# Designing a minibinder for D,D-heptose 1,7-bisphosphate phosphatase

Target, D,D-heptose 1,7-bisphosphate phosphatase: MVILDRDGVINHDSEAYIRSPDEWEPIDGAIEAVASLSQGGIDVVVATNQAGVAKGIFNQATLDAIHCKLLNCVQARGGVIRRIYCCTHHPEAGCQCRKPQPGMLRAACGDFGVLPSETIFVGDSMRDLLAAEGAGCIPALVKTGNGVKTLATANIPAGTMVFDSLETFSGWYLSDFSAPRAR

Starting binder: QRERERERERERARERERGGGPNAARVYLPVRLSDGTIDPFSVPADALYDEELERRILEYIRRRDRERQ

Predicted complex (target, then binder):
């Protein structure tokens, strides 16, 4: 199993939130990367913070439509996202699921019966890397989205792998990280 | 009664340990509609994946198929 952040990893990020399906745009090669992982027999899931719902910037129906577009883009390339874990709480809610809290990553590992220590979380921000560390997952940073800025920050978790993009990550994962039982 | 209140507090404590409760994260499950499109079906992260959930998914698919006609 691989866990992916959404914004800045799969799709272009926005300082003003992704507020509609039209504002959701895949990063070049990202959908193909998801599809390649899935076709290689890897369970792919998403873990994303979406506080725009609690802030009233967009509603639940809009978020559903964005995720519909994502799921169908991946399906059109022959891939599958098995689940999308989404925190819609306000940042001040003190919930256990909003990254950097590890709750979504722990839920994903539990649901799929996988060891966190064998599970990579791919993100673009410090919150992603800290969520991975807190869950006992392997942190990976992409330079898309906020990734270049994050990489320049002091004290990123030790052992964080770094990739130019989700596409570069997927190529590495399938060729170098493949176990004998993997396809 | 105070016993009932203590029981509810223990139940809430168990829900917090599971990383859930009333404000748990949402989980989108991909479901295939009759026309072949994929629709997101969402549940709380602490939902049990049992026969009740399967029934809810089937009811969702039937409703969405009707809405898309």
């Amino acid at each position: 199993m691989v866990i992916l952040d959404r914004d800045g990893v799969i799709n272009h990020d926005s300082e003003a939130y992704i507020r509609s399906p039209d504002e959701w745009e895949p990063i070049d090669g990202a959908i193909e990367a998801v599809a390649s992982l899935s076709q290689g027999g890897i369970d792919v899931v998403v873990a994303t913070n979406q506080a725009g719902v609690a802030k009233g910037i967009f509603n639940q129906a809009t978020l559903d439509a964005i995720h519909c577009k994502l799921l169908n883009c991946v399906q059109a390339r022959g891939g599958v996202i098995r689940r999308i874990y989404c925190c819609t709480h306000h940042p001040e809610a003190g919930c256990q699921c909003r990254k950097p809290q590890p709750g979504m990553l722990r839920a994903a590992c539990g649901d799929f019966g996988v060891l966190p220590s064998e599970t990579i979380f791919v993100g673009d921000s410090m919150r992603d890397l800290l969520a991975a560390e807190g869950a006992g997952c392997i942190p990976a940073l992409v330079k898309t989205g906020n990734g270049v800025k994050t990489l320049a920050t002091a004290n990123i978790p030790a052992g964080t792998m770094v990739f130019d993009s989700l596409e570069t990550f997927s190529g590495w994962y399938l060729s170098d990280f493949s176990a004998p039982r993997a396809r | 009664q105070r016993e009932r209140e203590r029981e509810r507090e223990r139940e809430r404590a168990r829900e917090r340990e599971r990383g859930g409760g009333p404000n748990a994260a949402r989980v989108y499950l991909p479901v295939r509609l009759s026309d072949g499109t994929i629709d997101p079906f969402s549940v709380p992260a602490d939902a049990l994946y049992d026969e009740e959930l399967e029934r809810r998914i089937l009811e969702y698919i039937r409703r969405r198929d009707r809405e898309r006609q």

All structures and binding changes here were predicted by computation, not measured in the lab.

## The binder's strands and first helix

Design 1 made A25L, V27I, L29F and I38L in the starting binder, the first template (the best design so far). Loop residue A25 lay against target C97 and M104. On the binder's first strand, V27 touched target R83 and Y85, and L29 touched R83. On its second, I38 packed against target L71 and Q75 and hydrogen-bonded to N72 through its backbone.

The complex was likely about as tight as before, and the template stayed. I27 lost target R83 and L38 lost L71, while binder A24 gained hydrogen bonds to target T88. These hydrophobic swaps may have traded small losses for small gains.

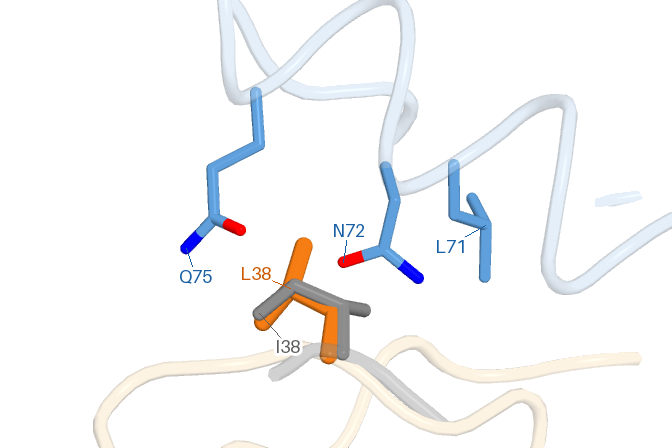
I38L beside target L71, N72 and Q75, with the old side chain gray, the new one orange and target residues blue. These views use one predicted model apiece and draw its polar contacts as dashes; the description keeps to bonds found in a majority of the models.

Design 2 made P40K on the second strand, where proline rested against target helix residues D64, H67 and C68. Per the model, this probably lowered affinity sharply. No reliable bound arrangement emerged. Although lysine might have paired with D64, its long, charged side chain may not have fitted so close to the helix.

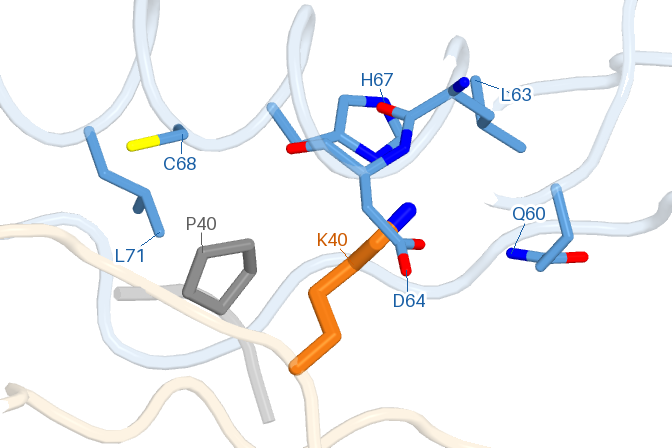
P40K laid onto the earlier pose, near target D64, H67 and C68.

Design 3 made P22E in the first helix, where proline had no lasting contact with the target. The predicted outcome for target engagement was a loss. Glutamate found no steady partner either, so the contacts did not explain the result.

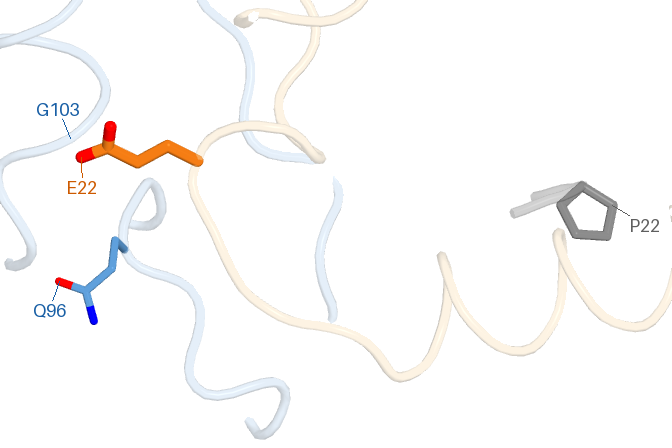
P22E near target Q96 and G103, with the old binder laid onto the new pose.

Design 4 combined N23T, V27L, L29D and I38W. Binder N23 had a backbone hydrogen bond to target H89, V27 and L29 shared target R83, and I38 lay against target L71 and Q75. With these changes, the binder was expected to bind far more loosely, and it could not be placed with confidence. A bulky tryptophan against the helix or a charge replacing leucine could have been responsible, but neither was tested alone.

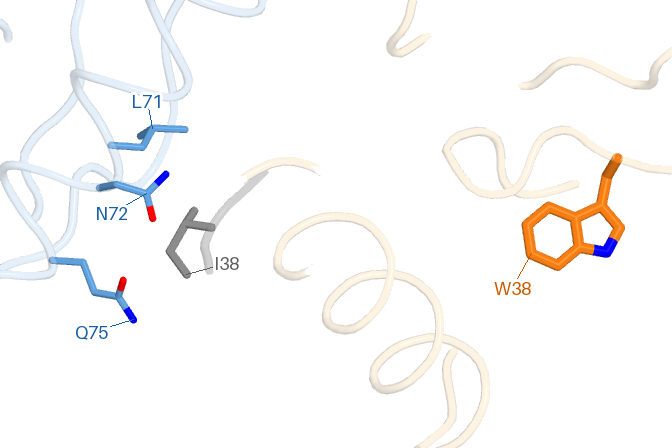
I38W laid onto the earlier pose, beside target L71, N72 and Q75.

## The edge of the target's strand

Design 5 made Y28Q, L29Q, P30N and Y49W. Binder Y28 paired its backbone with target I84, hydrogen-bonded to Q60 and D64, and packed against L63, D64, H67, I84 and C86. Binder P30 touched target L71 and R82, while L29 and loop residue Y49 met target R83, the tyrosine with a hydrogen bond.

Relative to the template, the set seemed in the model to strongly disfavor complex formation. The binder's position became uncertain, plausibly because polar side chains had replaced much of the strand's packing surface.

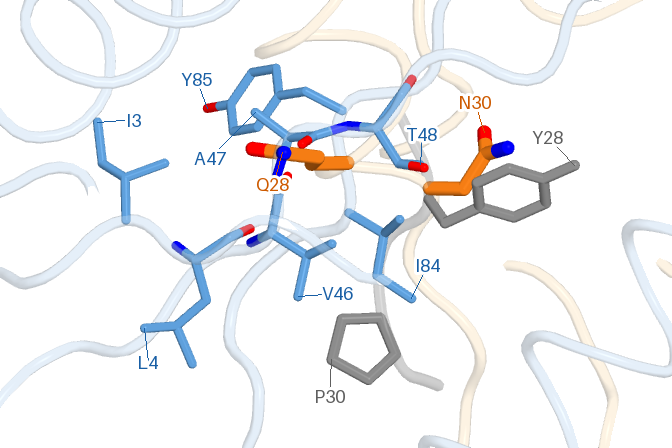
Y28Q and P30N laid onto the earlier pose, with target residues including I84 and Y85.

Design 6 made Y28A, L29Q, D39E and P40N. Binder Y28 bridged the target's helix and strand, L29 touched target R83, D39 grazed target C68, and P40 sat against that helix. These changes were predicted to make the binder bind much worse, and no dependable complex formed in the model. Alanine could supply neither tyrosine's ring nor its hydroxyl, a likely cost, though the other changes may have contributed.

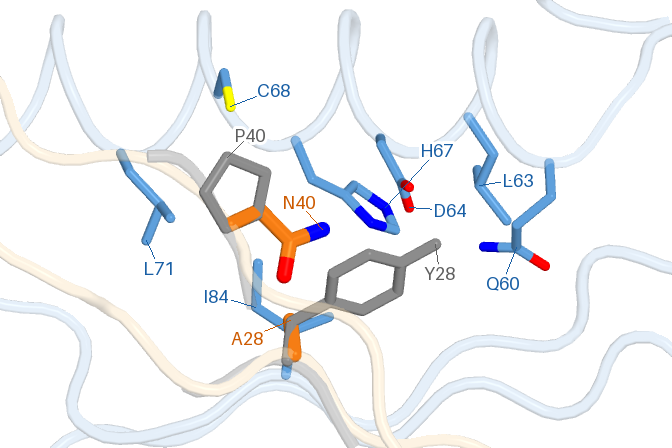
Y28A and P40N, with target residues including Q60, D64, H67 and C68.

Design 7 made R26Q on the first strand, where arginine's only steady contact was backbone pairing with target C86. The complex was likely tighter than with the template. Glutamine kept the pairing and added a hydrogen bond to target Q60, suggesting that a shorter, neutral amide suited this polar neighbor. R26Q was carried into the new template.

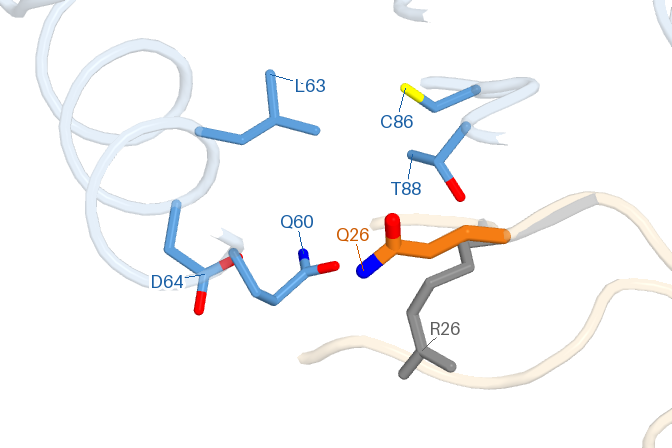
R26Q among target Q60, C86 and T88.

Design 8 made E9N, Y28V, P30E and D39M. Binder E9 had no steady target contact, Y28 reached target Q60, D64 and H67, P30 lay on target L71 and R82, and D39 brushed target C68 and L71. Per the model, these changes probably reduced affinity greatly, leaving no trustworthy pose. Valine favors strands but lacks tyrosine's reach, and glutamate brought charge to a spot beside a leucine. Either could have mattered.

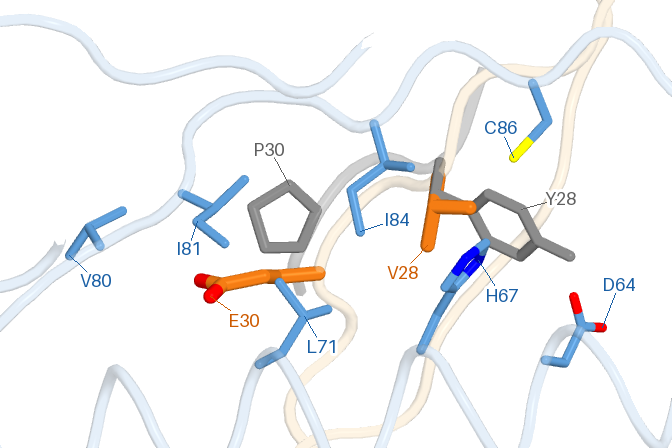
Y28V and P30E, with target residues including D64, H67, L71 and I84.

## Around the target's H89 loop and L71

Design 9 made N23H in the first helix, where asparagine in this template touched target H89 and C95. The computed outcome for engagement was essentially no change, so the template stayed. Histidine packed against H89 and formed a backbone hydrogen bond to it but lost C95, perhaps an even exchange.

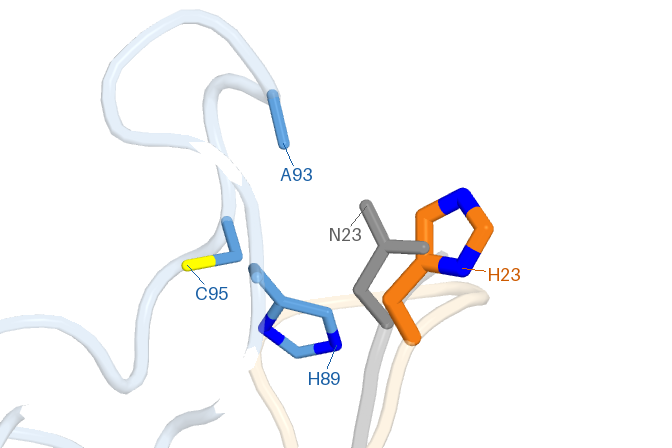
N23H near target H89, A93 and C95.

Design 10 made R6L, V27I, I38M and P40S. Binder R6 had no regular partner on the target, V27 touched target R83 and Y85, I38 met target L71 and Q75, and P40 met target D64 and C68. This variant was expected to bind about as before and was not kept. I27 and M38 preserved their predecessors' contacts, with methionine also packing on target N72, while S40 only skimmed target C68 and L71. Close packing by proline therefore seemed dispensable, at least in this combination.

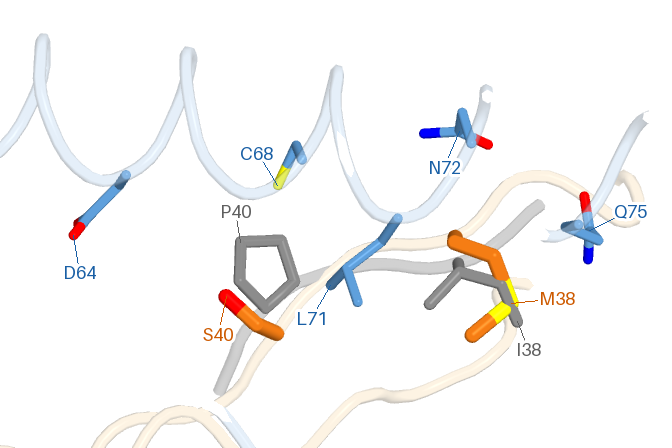
I38M and P40S beside target D64, C68, L71, N72 and Q75.

Design 11 made P30I, replacing the proline that lay against target L71 and R82. Relative to the template, the change seemed to disfavor the modelled complex. Isoleucine kept L71 but lost R82. Binder I38 also left L71, and binder G36 lost its backbone hydrogen bond to target Q75. Further off, binder L48 gained target R83, and binder Y49 switched its hydrogen bond from R83 to target D111. Proline's compact, rigid ring may have helped seat the neighboring residues.

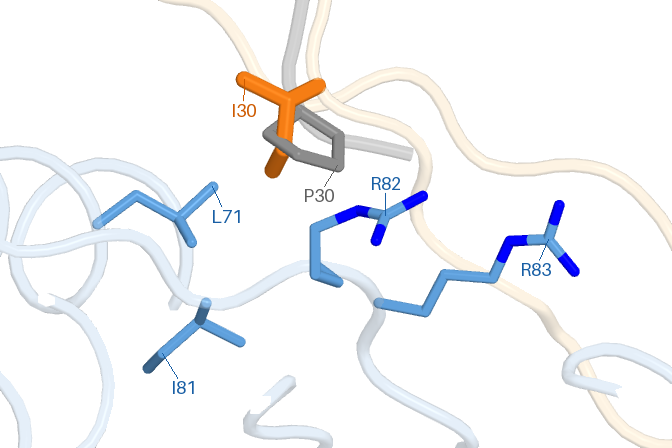
P30I among target L71, I81, R82 and R83.

Design 12 made P22E, N23H, S42R and E51D. Of the old binder residues, only N23 had steady contacts, with target H89 and C95. Position 42 lay on the second strand and 51 in the second helix. Together the changes were predicted to make the binder bind better, and all entered the template.

Binder R42 packed against target Q60 and formed a salt bridge with D64. H23 made a backbone hydrogen bond to target H89, which E22 grazed, while binder L48 replaced Y49 against target R83. Since P22E alone had been unfavorable and N23H neutral, the salt bridge was an attractive explanation, although S42R was never isolated.

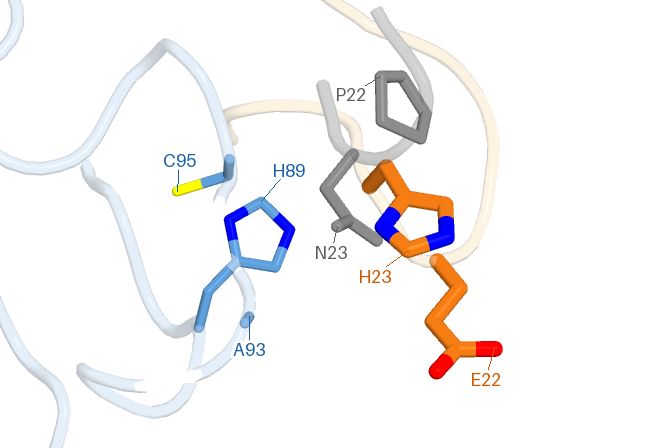
N23H and P22E near target H89, A93 and C95.

## The face of the target's helix

Design 13 made H23N, R32P, P40Y and R42I. Binder H23 had its backbone bond to target H89, R32 brushed target Q75, P40 packed on target H67 and C68, and R42 paired with target D64. The complex was likely far looser than with the template.

I42 could not form the salt bridge, N23 lost the backbone bond, and P32 made no steady contact. Y40 packed against target D64 and C68. Lost charge pairing, bulk at position 40 and a proline interrupting the first strand were all possible causes.

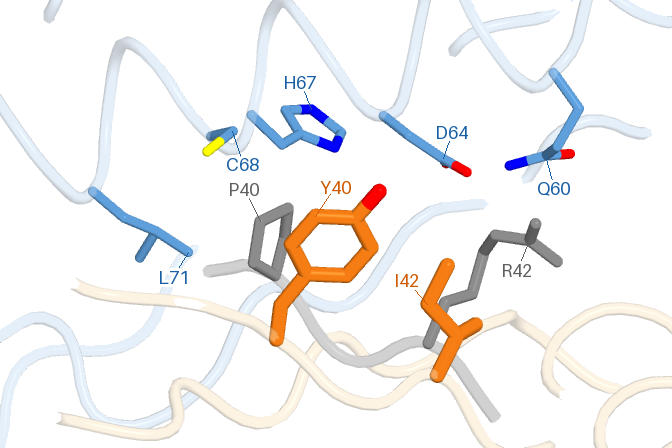
P40Y and R42I facing target Q60, D64, H67, C68 and L71.

Design 14 made E15A, P40A, V43F and Y60F. Only binder P40 had steadily touched the target, at H67 and C68. Positions 15 and 60 lay in the binder's helices and 43 on its second strand. Per the model, the set probably boosted affinity, and it became the template.

A40 only lightly touched target C68 and L71, and the other new residues made no lasting contact. Binder H23, L48 and Y49 lost interactions with the target, so contacts did not account for the gain. A better-settled binder fold was one possibility.

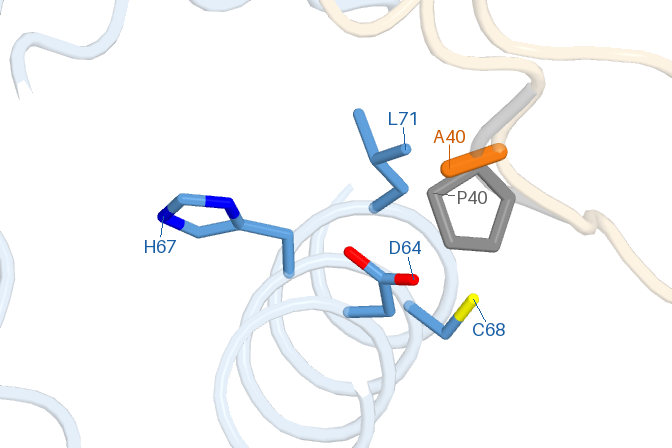
P40A beside target D64, H67, C68 and L71.

Design 15 made A24Q, A25L, I38N and A40E. In the binder's loop, A24 grazed target H89 and C97, and A25 lay on target C97 and M104. Binder I38 packed against target L71 and Q75, and A40 skimmed target C68 and L71. The predicted outcome for engagement was a large loss.

The binder shifted. Q24 gained a backbone hydrogen bond to target T88 and L25 reached target Y85, but N38 and P30 both lost target L71. E40 hydrogen-bonded to the backbone of target C68, yet sat near the likewise negative D64. Repulsion and lost hydrophobic packing may have outweighed the additions.

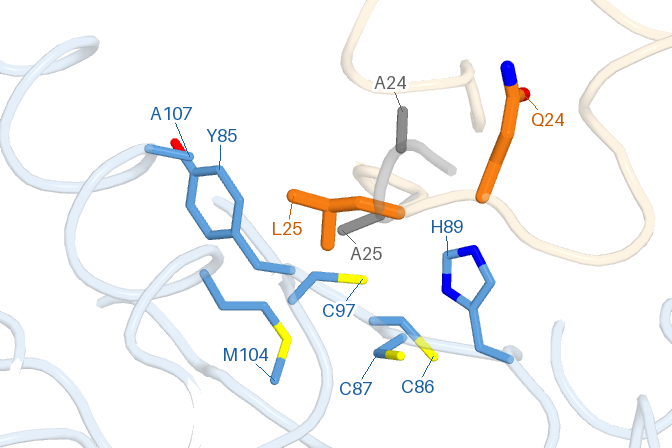
A25L and A24Q among target Y85, H89, C97 and M104.

Design 16 made I38D, replacing the isoleucine that covered target L71 and Q75 and hydrogen-bonded to N72 through its backbone. With this change, the binder was expected to bind more loosely. Aspartate retained N72 and Q75 but lost L71, and binder P30 lost target R82, despite added packing by binder A40, R42 and L48. A short, charged side chain probably made a poor partner for leucine, although lost L71 contact could not be the whole story, since design 1 had tolerated it.

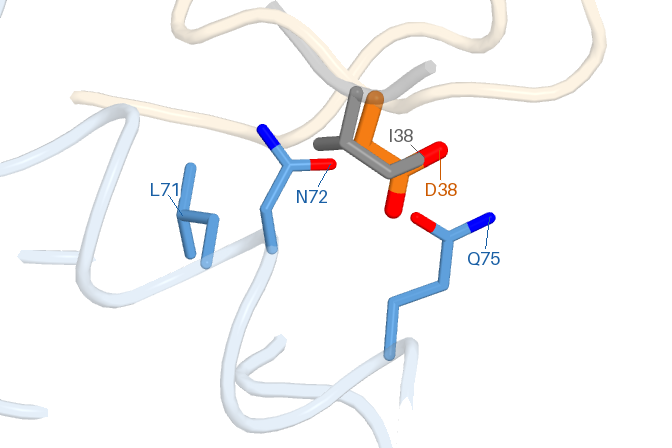
I38D beside target L71, N72 and Q75.

## What the target wants from a binder

Design 14 was the best overall, with a confidently modelled interface and far better predicted binding than the start. It carried E15A, P22E, N23H, R26Q, P40A, S42R, V43F, E51D and Y60F.

Final binder: QRERERERERERARARERGGGEHAAQVYLPVRLSDGTIDAFRFPADALYDDELERRILEFIRRRDRERQ

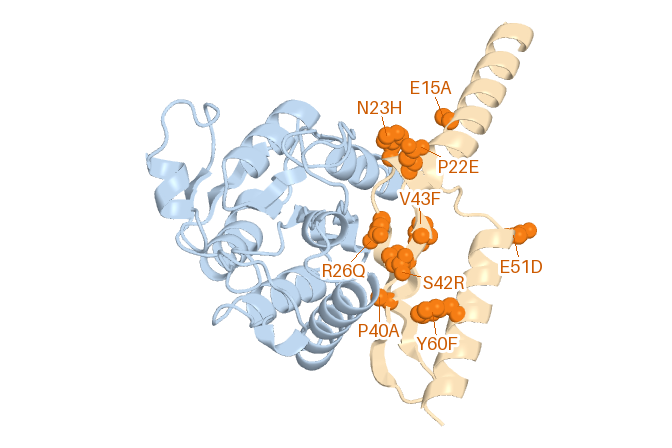
The final complex, with the target pale blue, the binder pale orange and side chains that differ from the start as orange spheres.

The predictions favored a binder strand paired with the target's, through Q26 to target C86 and Y28 to target I84. Glutamine at 26 added a hydrogen bond to target Q60, and tyrosine at 28 supplied both ring packing and hydrogen bonds to the target's helix. Every design that replaced Y28 lost its pose, though always alongside other changes.

Around this core, the predictions favored proline at binder position 30 and an aliphatic side chain at 38, both by target L71, and arginine at 42 opposite target D64. Position 40 appeared to need something small, such as alanine, serine or proline. Modest hydrophobic residues suited 25, against target C97 and M104, and 27, against target R83 and Y85. Binder E22 reached target H89 through a backbone hydrogen bond, but P22E fared well only in combination.

Single changes argued against lysine at 40, isoleucine at 30 and aspartate at 38. Combined changes suggested, less firmly, avoiding bulky or acidic residues at 40, tryptophan or asparagine at 38, and polar residues at 29 and 30.